# Designing a nanobody against HypA

The target is the hydrogenase maturation factor HypA from Mycolicibacterium parafortuitum: MHEMAITLSVVDAVCEHAAGRRVHEVRLEVGALCAVVPDSMQFCFELATEGTAAAGARLDIDVRPGTGHCRTCGDDFVLADLILLCRCGSADIEVTAGRDILIRSMEVS

The starting nanobody, numbered sequentially along its chain, is: DVQLQESGGGLVQAGGSLRLSCAASGSTSGILLRGWWRQAPGKEREFVARITVGGKTALADSVKGRFTISIDSAENTLALQMNRLKPEDTAVYYCFAYADGPYWGQGTQVTVSS

A model of the two together, with the target as the first chain:
């Protein structure tokens, strides 16, 4: 569980990019395999932004599904969680998406 | 598990100074953010100041230039230096730490008389 640590990094990046402007909204894309609890990240964001250019900003979290490739049967499939198991029964899975956290956009004035 | 103990509150005349301290004990190595919130009678708890594990500080606009937040990592003690106090600073001041979740102290009363 690292929501506060992730959030502090996001807020640092947002404030640096804002370059003194007021931040009103941050849109964040979170891979499902990051195991981030959105409500916990919202709470951490409110705490971390206090007294910064992003104080009071809205945080919009879009959780994106992960994808995996089975090295045993060659199947490509959606990963909704951290259980890396192919329907063929193999656990030999290459994770191809869903481990990233990206600032998609921010609204400033 | 984190325990927080505030001290240093009291009664002071407007224009005076107070220094609040907050000792942290327990599993303190995981603390990522520490700070001070305050609550005046009949009002919601409001942000005063915070400091992150990386040493970055932020203060509420109403206290900038008057209050300073610092931490003594050797003694695991958070401090709030409050200068040029005003009657509107009267409140219960709560120490706050975020580690695996939020932790609050029991609060210390600061009363500023005119």
């Amino acid at each position: 569980m690292h929501e506060m640590a992730i959030t502090l990094s996001v807020v640092d990046a947002v404030c640096e990019h804002a370059a003194g402007r007021r931040v009103h909204e941050v849109r964040l894309e979170v891979g499902a395999l990051c195991a981030v609890v959105p409500d916990s990240m919202q709470f951490c964001f409110e705490l971390a932004t206090e007294g910064t250019a992003a104080a009071g900003a809205r945080l919009d979290i879009d959780v994106r599904p992960g994808t995996g490739h089975c090295r045993t049967c060659g199947d490509d499939f959606v990963l909704a969680d951290l259980i890396l198991l192919c329907r063929c029964g193999s656990a030999d899975i290459e994770v191809t998406a869903g481990r990233d956290i990206l600032i998609r956009s921010m609204e400033v004035s | 598990d984190v325990q927080l103990q505030e001290s240093g509150g009291g009664l002071v005349q407007a224009g005076g100074s107070l220094r609040l301290s907050c000792a942290a004990s327990g599993s303190t190595s995981g603390i990522l953010l520490r700070g001070w919130w305050r609550q005046a009678p009949g009002k919601e708890r409001e942000f005063v100041a915070r400091i992150t594990v990386g040493g970055k500080t932020a203060l509420a606009d109403s206290v900038k230039g008057r209050f300073t937040i610092s931490i003594d990592s050797a003694e695991n003690t958070l401090a709030l230096q409050m200068n040029r106090l005003k009657p509107e600073d009267t409140a219960v001041y709560y120490c706050f730490a975020y580690a695996d979740g939020p932790y609050w102290g029991q609060g210390t009363q600061v009363t500023v008389s005119s």

All structures and outcomes here are computed rather than measured, and real binding may differ.

## Variant 1

Problem: Indicate whether T52S+G54Y+T57I+Y98F raises, lowers, or preserves predicted binding to HypA.

Solution: It raises predicted binding, and all four substitutions are carried forward. In the binder's CDR2, Gly54 has no steady contact, whereas Tyr54 lies against target Leu8 and hydrogen-bonds to Ser9 and the Ala5 backbone. Binder Ser52 meets Leu8 more fully than threonine does, while position 57 remains without a steady partner.

In CDR3, Phe98 keeps tyrosine's contacts with target Met4, Phe43, Cys44 and Leu47 and adds Met1. The added nonpolar contact plausibly outweighs two losses: binder Trp37 leaves target Leu47, and binder Lys56 loses its salt bridge to target Asp12.

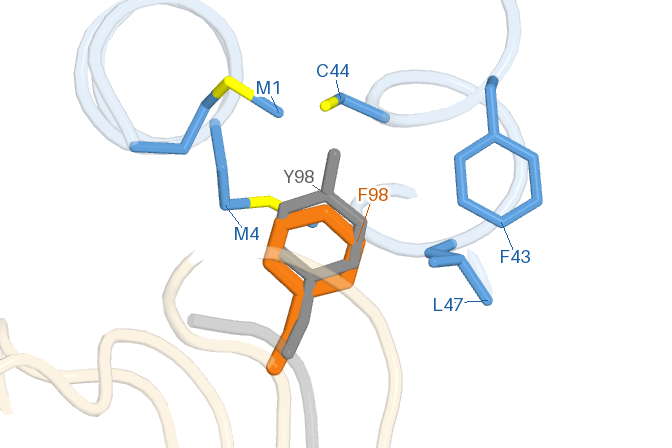
Y98F is shown with target Met1, Met4, Phe43, Cys44 and Leu47, with the old side chain gray, the new one orange and the target's residues blue. Throughout, dashed lines are the polar contacts of just the one model drawn; the text follows the consensus of the predictions, so the two can differ.

## Variant 2

Problem: Does L33V+S52T+Y54E+K56I reduce predicted binding?

Solution: Yes, predicted binding falls sharply. The complex cannot be modelled reliably, so only the old contacts offer clues. Glutamate replaces the binder's Tyr54 ring with a negative charge near target Leu8 and Asp12, and Ile56 offers Asp12 no polar partner. Either could hurt, as could changing CDR1 Leu33 or CDR2 Ser52.

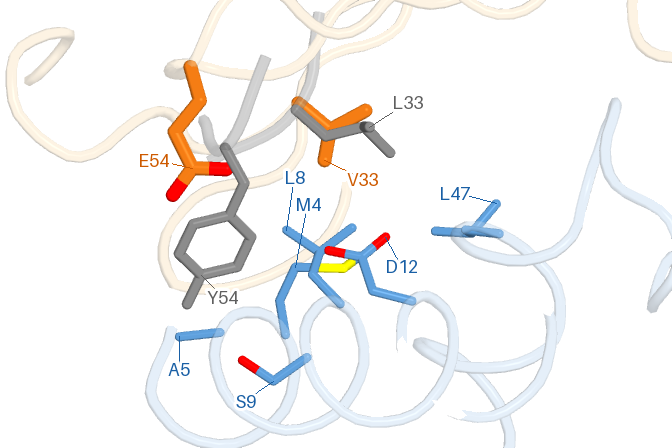
Y54E and L33V are shown with target Met4, Ala5, Leu8, Ser9, Asp12 and Leu47.

## Variant 3

Problem: Is Y54S+F98Y predicted to bind more strongly than the best design so far?

Solution: No, it is predicted to be weaker. Binder Ser54 only grazes target Asp12, giving up tyrosine's hydrogen bonds and its contact with Leu8. Binder Tyr98 loses target Met1, and binder Lys56 leaves Asp12. Serine is probably too short to replace the ring, though the substitutions are not tested separately.

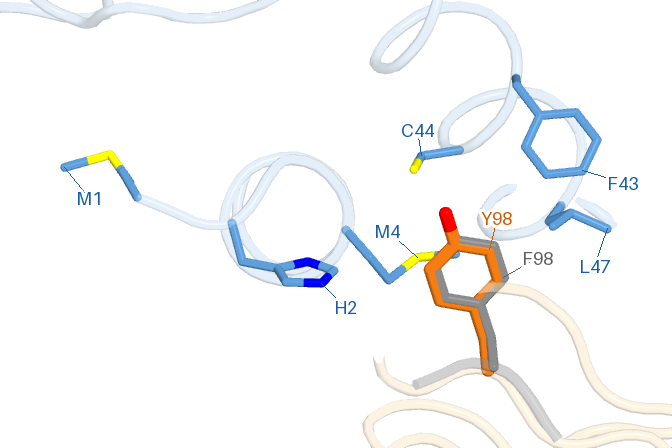
F98Y is shown with target Met1, Met4, Phe43, Cys44 and Leu47.

## Variant 4

Problem: Indicate whether S52R+K56Q raises, lowers, or preserves predicted binding.

Solution: It greatly lowers predicted binding, leaving no dependable model of the complex. Before the change, the binder's Ser52 rests against target Leu8 and its Lys56 against Asp12. A long, charged arginine may fit poorly where a small serine meets a hydrophobic side chain.

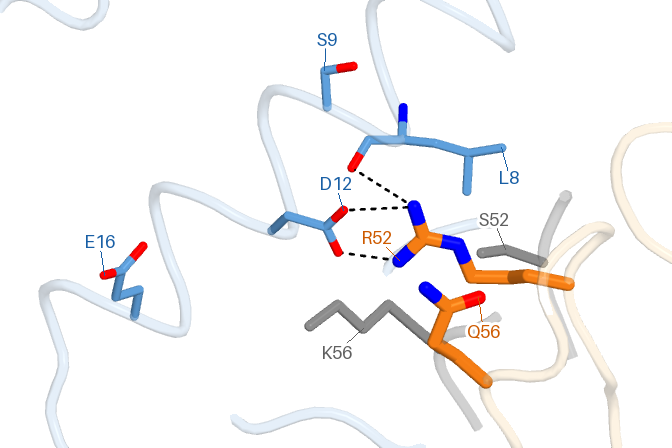
S52R and K56Q are shown with target Leu8, Ser9, Asp12 and Glu16.

## Variant 5

Problem: Does L32Y+K56Q reduce predicted binding?

Solution: Yes, it reduces predicted binding. In CDR1, Tyr32 keeps leucine's contacts with target Met1, Met4 and Ala5 and adds a hydrogen bond to the Met1 backbone. Binder Gln56 hydrogen-bonds to target Asp12, but binder Tyr54 loses its bond to Ser9. These contacts do not readily explain the decline; new hydrogen bonds need not improve a design.

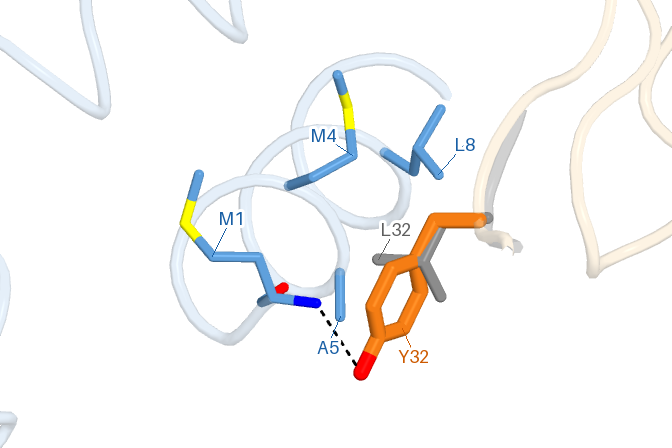
L32Y is shown with target Met1, Met4, Ala5 and Leu8.

## Variant 6

Problem: Is L33F+S52Q+F98I+D100E predicted to bind more strongly than the best design so far?

Solution: No, it is predicted to be far weaker, and its placement is uncertain. Isoleucine removes the binder's Phe98 ring from the hydrophobic patch around target Met4, Phe43 and Leu47. Binder Phe33 and Gln52 add bulk near target Leu8, while CDR3 position 100 starts out only brushing Met1. Lost coverage and crowding are both possible causes.

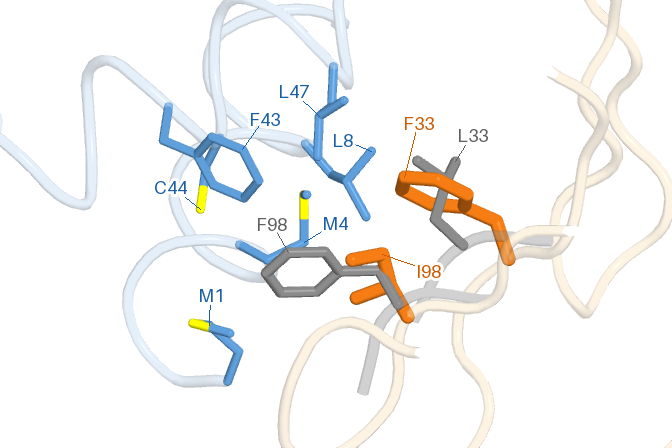
F98I and L33F are shown with target Met1, Met4, Leu8, Phe43, Cys44 and Leu47.

## Variant 7

Problem: Indicate whether L32F+F98Y raises, lowers, or preserves predicted binding.

Solution: It roughly preserves predicted binding, and the best design so far stands. Binder Phe32 still covers target Met4 and Ala5 but exchanges Met1 for His2. Binder Tyr98 also loses Met1 while keeping Met4, Phe43, Cys44 and Leu47. Both rings seem tolerated in this combination, perhaps because most nonpolar contact survives.

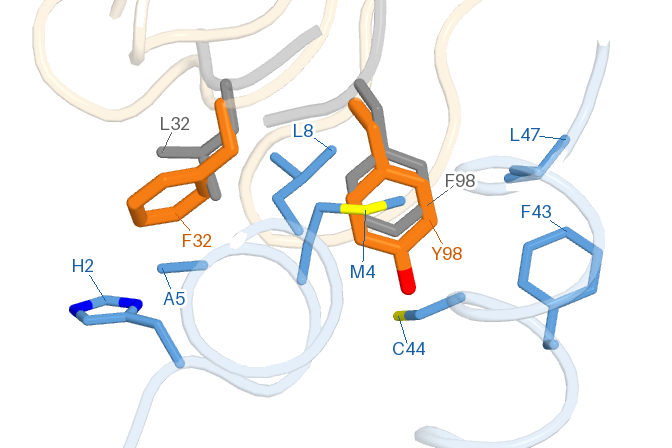
F98Y and L32F are shown with target His2, Met4, Ala5, Phe43, Cys44 and Leu47.

## Variant 8

Problem: Does L59Y+D100W reduce predicted binding?

Solution: Yes, predicted binding drops considerably. Like the residues they replace, CDR2 Tyr59 only skims target Gly51 and CDR3 Trp100 only skims Met1. Binder Leu33 gains contact with target Leu47, and binder Trp37 with Glu50. The contacts leave the drop unexplained, though neither new ring finds much to cover.

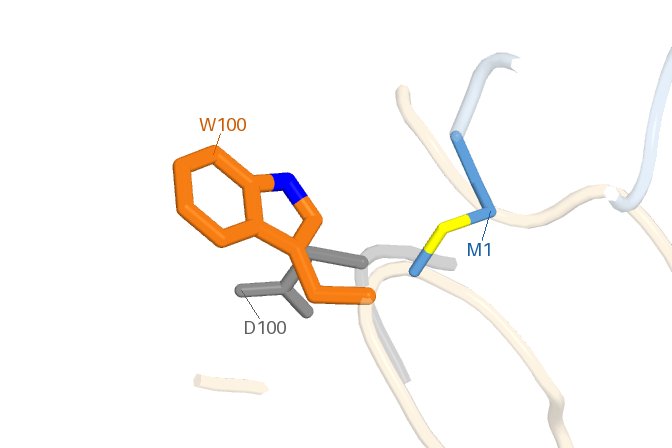
D100W is shown with target Met1.

## Variant 9

Problem: Is L32F+Y54F+A58S+P102Q predicted to bind more strongly than the best design so far?

Solution: No, it is predicted to be much weaker, with no trustworthy binding position. Binder Phe54 lacks tyrosine's hydrogen-bonding hydroxyl. Polar side chains also replace CDR2 Ala58, which sits against target Gly51, and CDR3 Pro102, which meets Phe43. Since L32F is tolerated in variant 7, these other three substitutions are likelier causes.

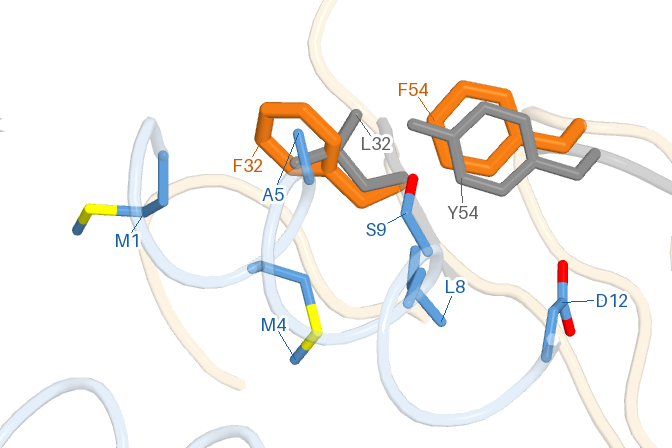
L32F and Y54F are shown with target Met1, Met4, Ala5, Leu8, Ser9 and Asp12.

## Variant 10

Problem: Indicate whether L32R+A99M raises, lowers, or preserves predicted binding.

Solution: It lowers predicted binding steeply, and no convincing complex emerges. Arginine puts a charge where binder Leu32 covers the nonpolar target residues Met1, Met4 and Ala5, a plausible mismatch. CDR3 Ala99 bonds to target Met1 backbone to backbone, which methionine could in principle also do.

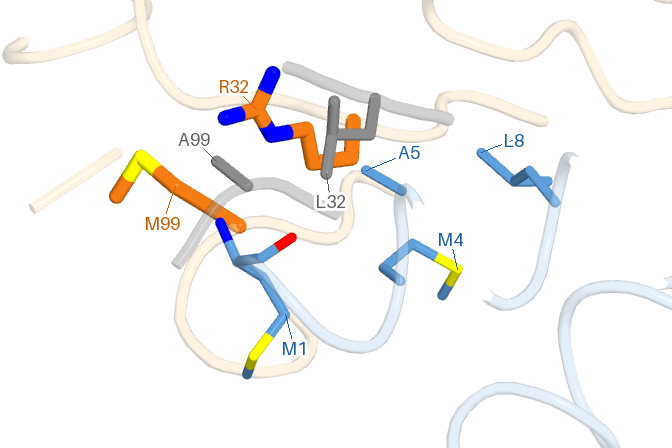
L32R and A99M are shown with target Met1, Met4, Ala5 and Leu8.

## Variant 11

Problem: Does D100E+P102N reduce predicted binding?

Solution: Yes, the predicted loss is large, and the binder cannot be placed with confidence. Binder Asp100 hardly reaches target Met1, and glutamate keeps its charge. Binder Pro102 rests on target Phe43 and restricts the CDR3 backbone, so a polar, more flexible asparagine may cost both contact and loop shape.

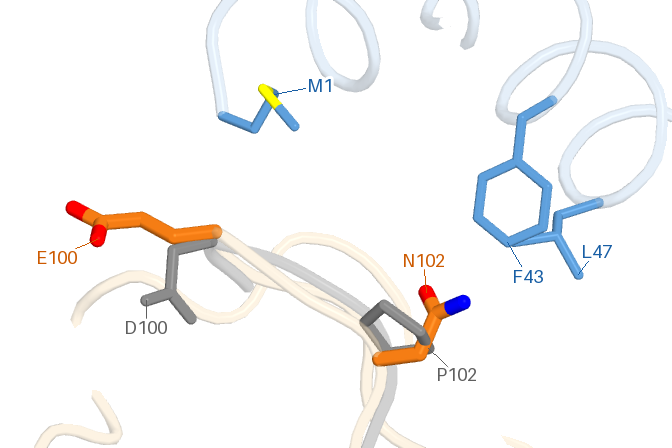
P102N and D100E are laid onto the earlier design's pose, with target Met1, Phe43 and Leu47.

## Variant 12

Problem: Is L33M+A99L predicted to bind more strongly than the best design so far?

Solution: Yes, it is predicted to be stronger, and both substitutions are kept. Binder Leu33 only grazes target Met4, Leu8 and Leu47, whereas Met33 settles against Leu47. Its flexible, unbranched chain may fit this hydrophobic surface better. Binder Leu99 retains the backbone bond to target Met1, while binder Tyr54 loses its bond to Ser9. The gain belongs to the pair.

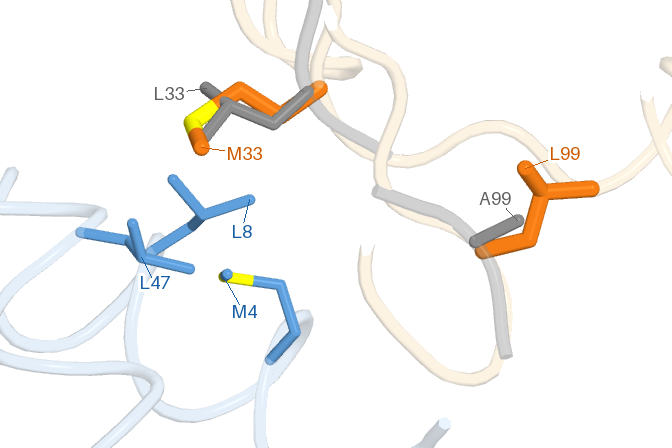
L33M and A99L are shown with target Met4, Leu8 and Leu47.

## Variant 13

Problem: Indicate whether F98Y+L99A raises, lowers, or preserves predicted binding.

Solution: It markedly lowers predicted binding. Binder Tyr98 trades target Met1 for Cys44, and binder Ala99 makes no steady contact. Binder Leu32 gains target His2, but Tyr54 loses its bond to the target's Ala5 backbone. Both restored residues appear together in variant 7 without a predicted penalty, so their effect seems to depend on neighboring residues.

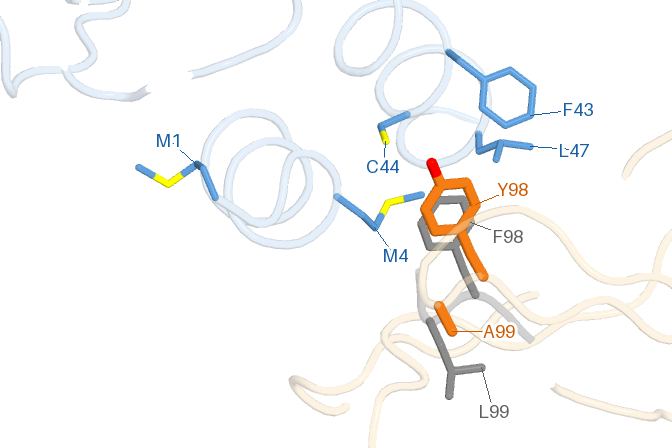
F98Y and L99A are shown with target Met1, Met4, Phe43, Cys44 and Leu47.

## Variant 14

Problem: Does L59N+F98L reduce predicted binding?

Solution: Yes, predicted binding is much reduced, and the modelled arrangement is unreliable. Binder Leu59 has only a glancing contact with target Gly51, whereas Phe98 spans target Met1, Met4, Phe43 and Leu47. Together with variant 6, this suggests that an aliphatic chain replaces the ring poorly, although neither variant isolates that change.

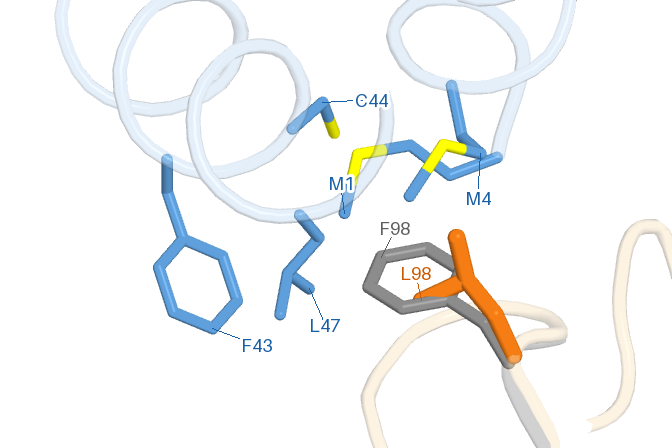
F98L is laid onto the earlier design's pose, with target Met1, Met4, Phe43, Cys44 and Leu47.

## Variant 15

Problem: Is K56S+L59T predicted to bind more strongly than the best design so far?

Solution: Yes, it is predicted to be stronger, and both substitutions are carried forward. Binder Lys56 merely leans on target Asp12, whereas Ser56 hydrogen-bonds to it. Binder Thr59 remains at the fringe near target Gly51, and binder Met33 gains contact with Leu8. Gln56 also bonds to Asp12 in variant 5, so the benefit may come from serine's compactness, from Thr59, or from both.

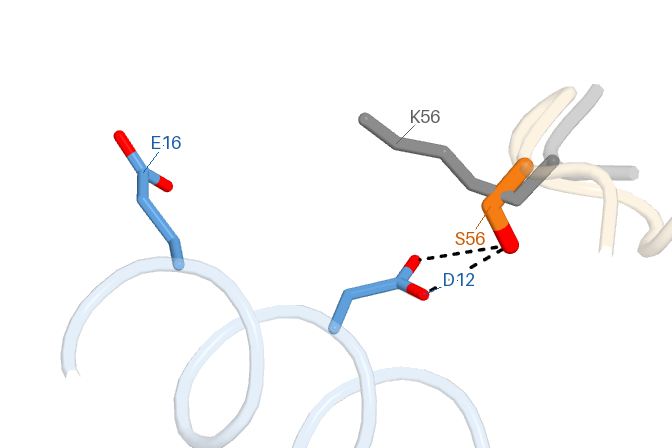
K56S is shown with target Asp12 and Glu16.

## Variant 16

Problem: Indicate whether L32I+T59V raises, lowers, or preserves predicted binding.

Solution: It lowers predicted binding. Binder Ile32 meets target Met1, Met4 and Ala5 just as leucine does, and binder Val59 still only brushes Gly51. Binder Tyr54 even adds contact with target Ala5. The contacts do not account for the loss, which might reflect altered branching at position 32 or the missing hydroxyl at 59.

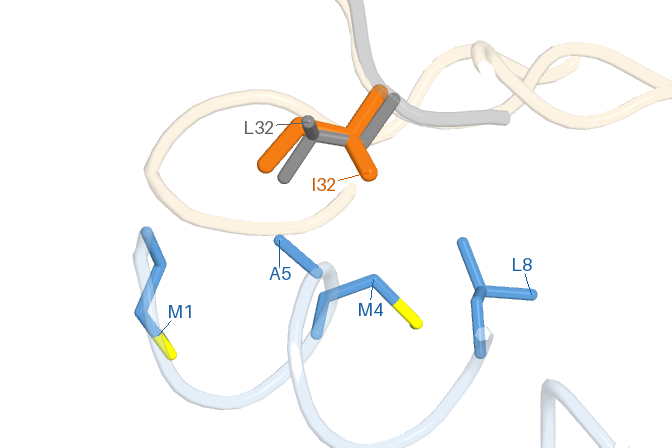
L32I is shown with target Met1, Met4, Ala5 and Leu8.

## Variant 17

Problem: Does S52N+T59K reduce predicted binding?

Solution: Yes, it reduces predicted binding substantially. Binder Asn52 keeps serine's contact with target Leu8 and adds a hydrogen bond to Asp12, but binder Met33 loses Leu8. Binder Lys59 remains marginal near target Gly51. The larger asparagine may disturb the fit around Leu8, though lysine could share the blame.

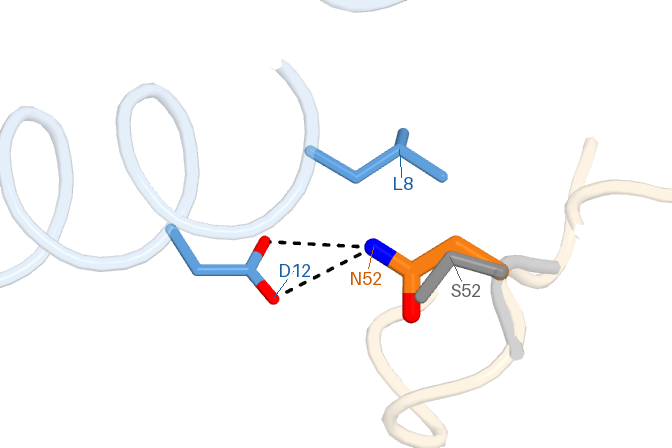
S52N is shown with target Leu8 and Asp12.

## What HypA wants from a binder

Variant 15 is the best design overall and is predicted to bind far better than the start. It carries L33M+T52S+G54Y+K56S+T57I+L59T+Y98F+A99L.

Its sequence is: DVQLQESGGGLVQAGGSLRLSCAASGSTSGILMRGWWRQAPGKEREFVARISVYGSIATADSVKGRFTISIDSAENTLALQMNRLKPEDTAVYYCFAFLDGPYWGQGTQVTVSS

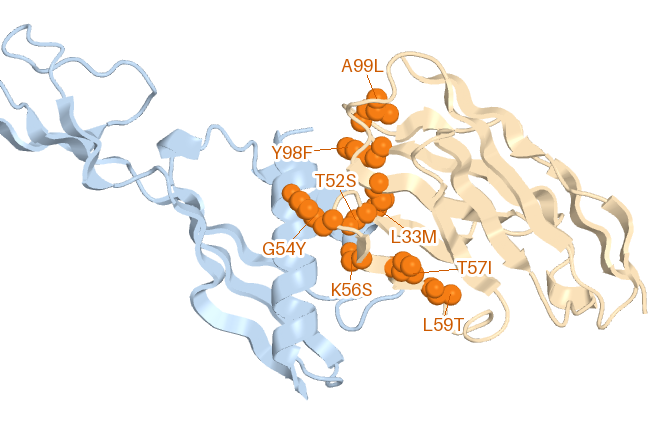
The final complex is shown with the target pale blue, the binder pale orange and the side chains that differ from the start as orange spheres.

The predictions favor covering the target's hydrophobic helical surface. On the binder, that means an aromatic ring at 98, preferably phenylalanine, against target Met4, Phe43 and Leu47. It also means leucine at 32 over target Met1, Met4 and Ala5, and methionine at 33 beside Leu8, accompanied by Leu99.

In the binder's CDR2, they favor a small Ser52 against target Leu8, Tyr54 lying on Leu8 and Ser9 while bonding to the Ala5 backbone, and Ser56 bonding to Asp12, accompanied by Thr59. Three unchanged binder residues complete the interface: framework Phe47 meets the target's loop at Glu50 and Gly51, Ala58 meets Gly51, and Arg50 bonds to the Ala48 backbone.

The predictions disfavor larger side chains at binder position 52, charge at 32, loss of the ring at 54 or 98, polar replacements for Pro102, and big rings at the peripheral positions 59 and 100. Because every variant combines substitutions, these preferences are inferences, but they suggest that a close nonpolar fit matters more here than extra hydrogen bonds.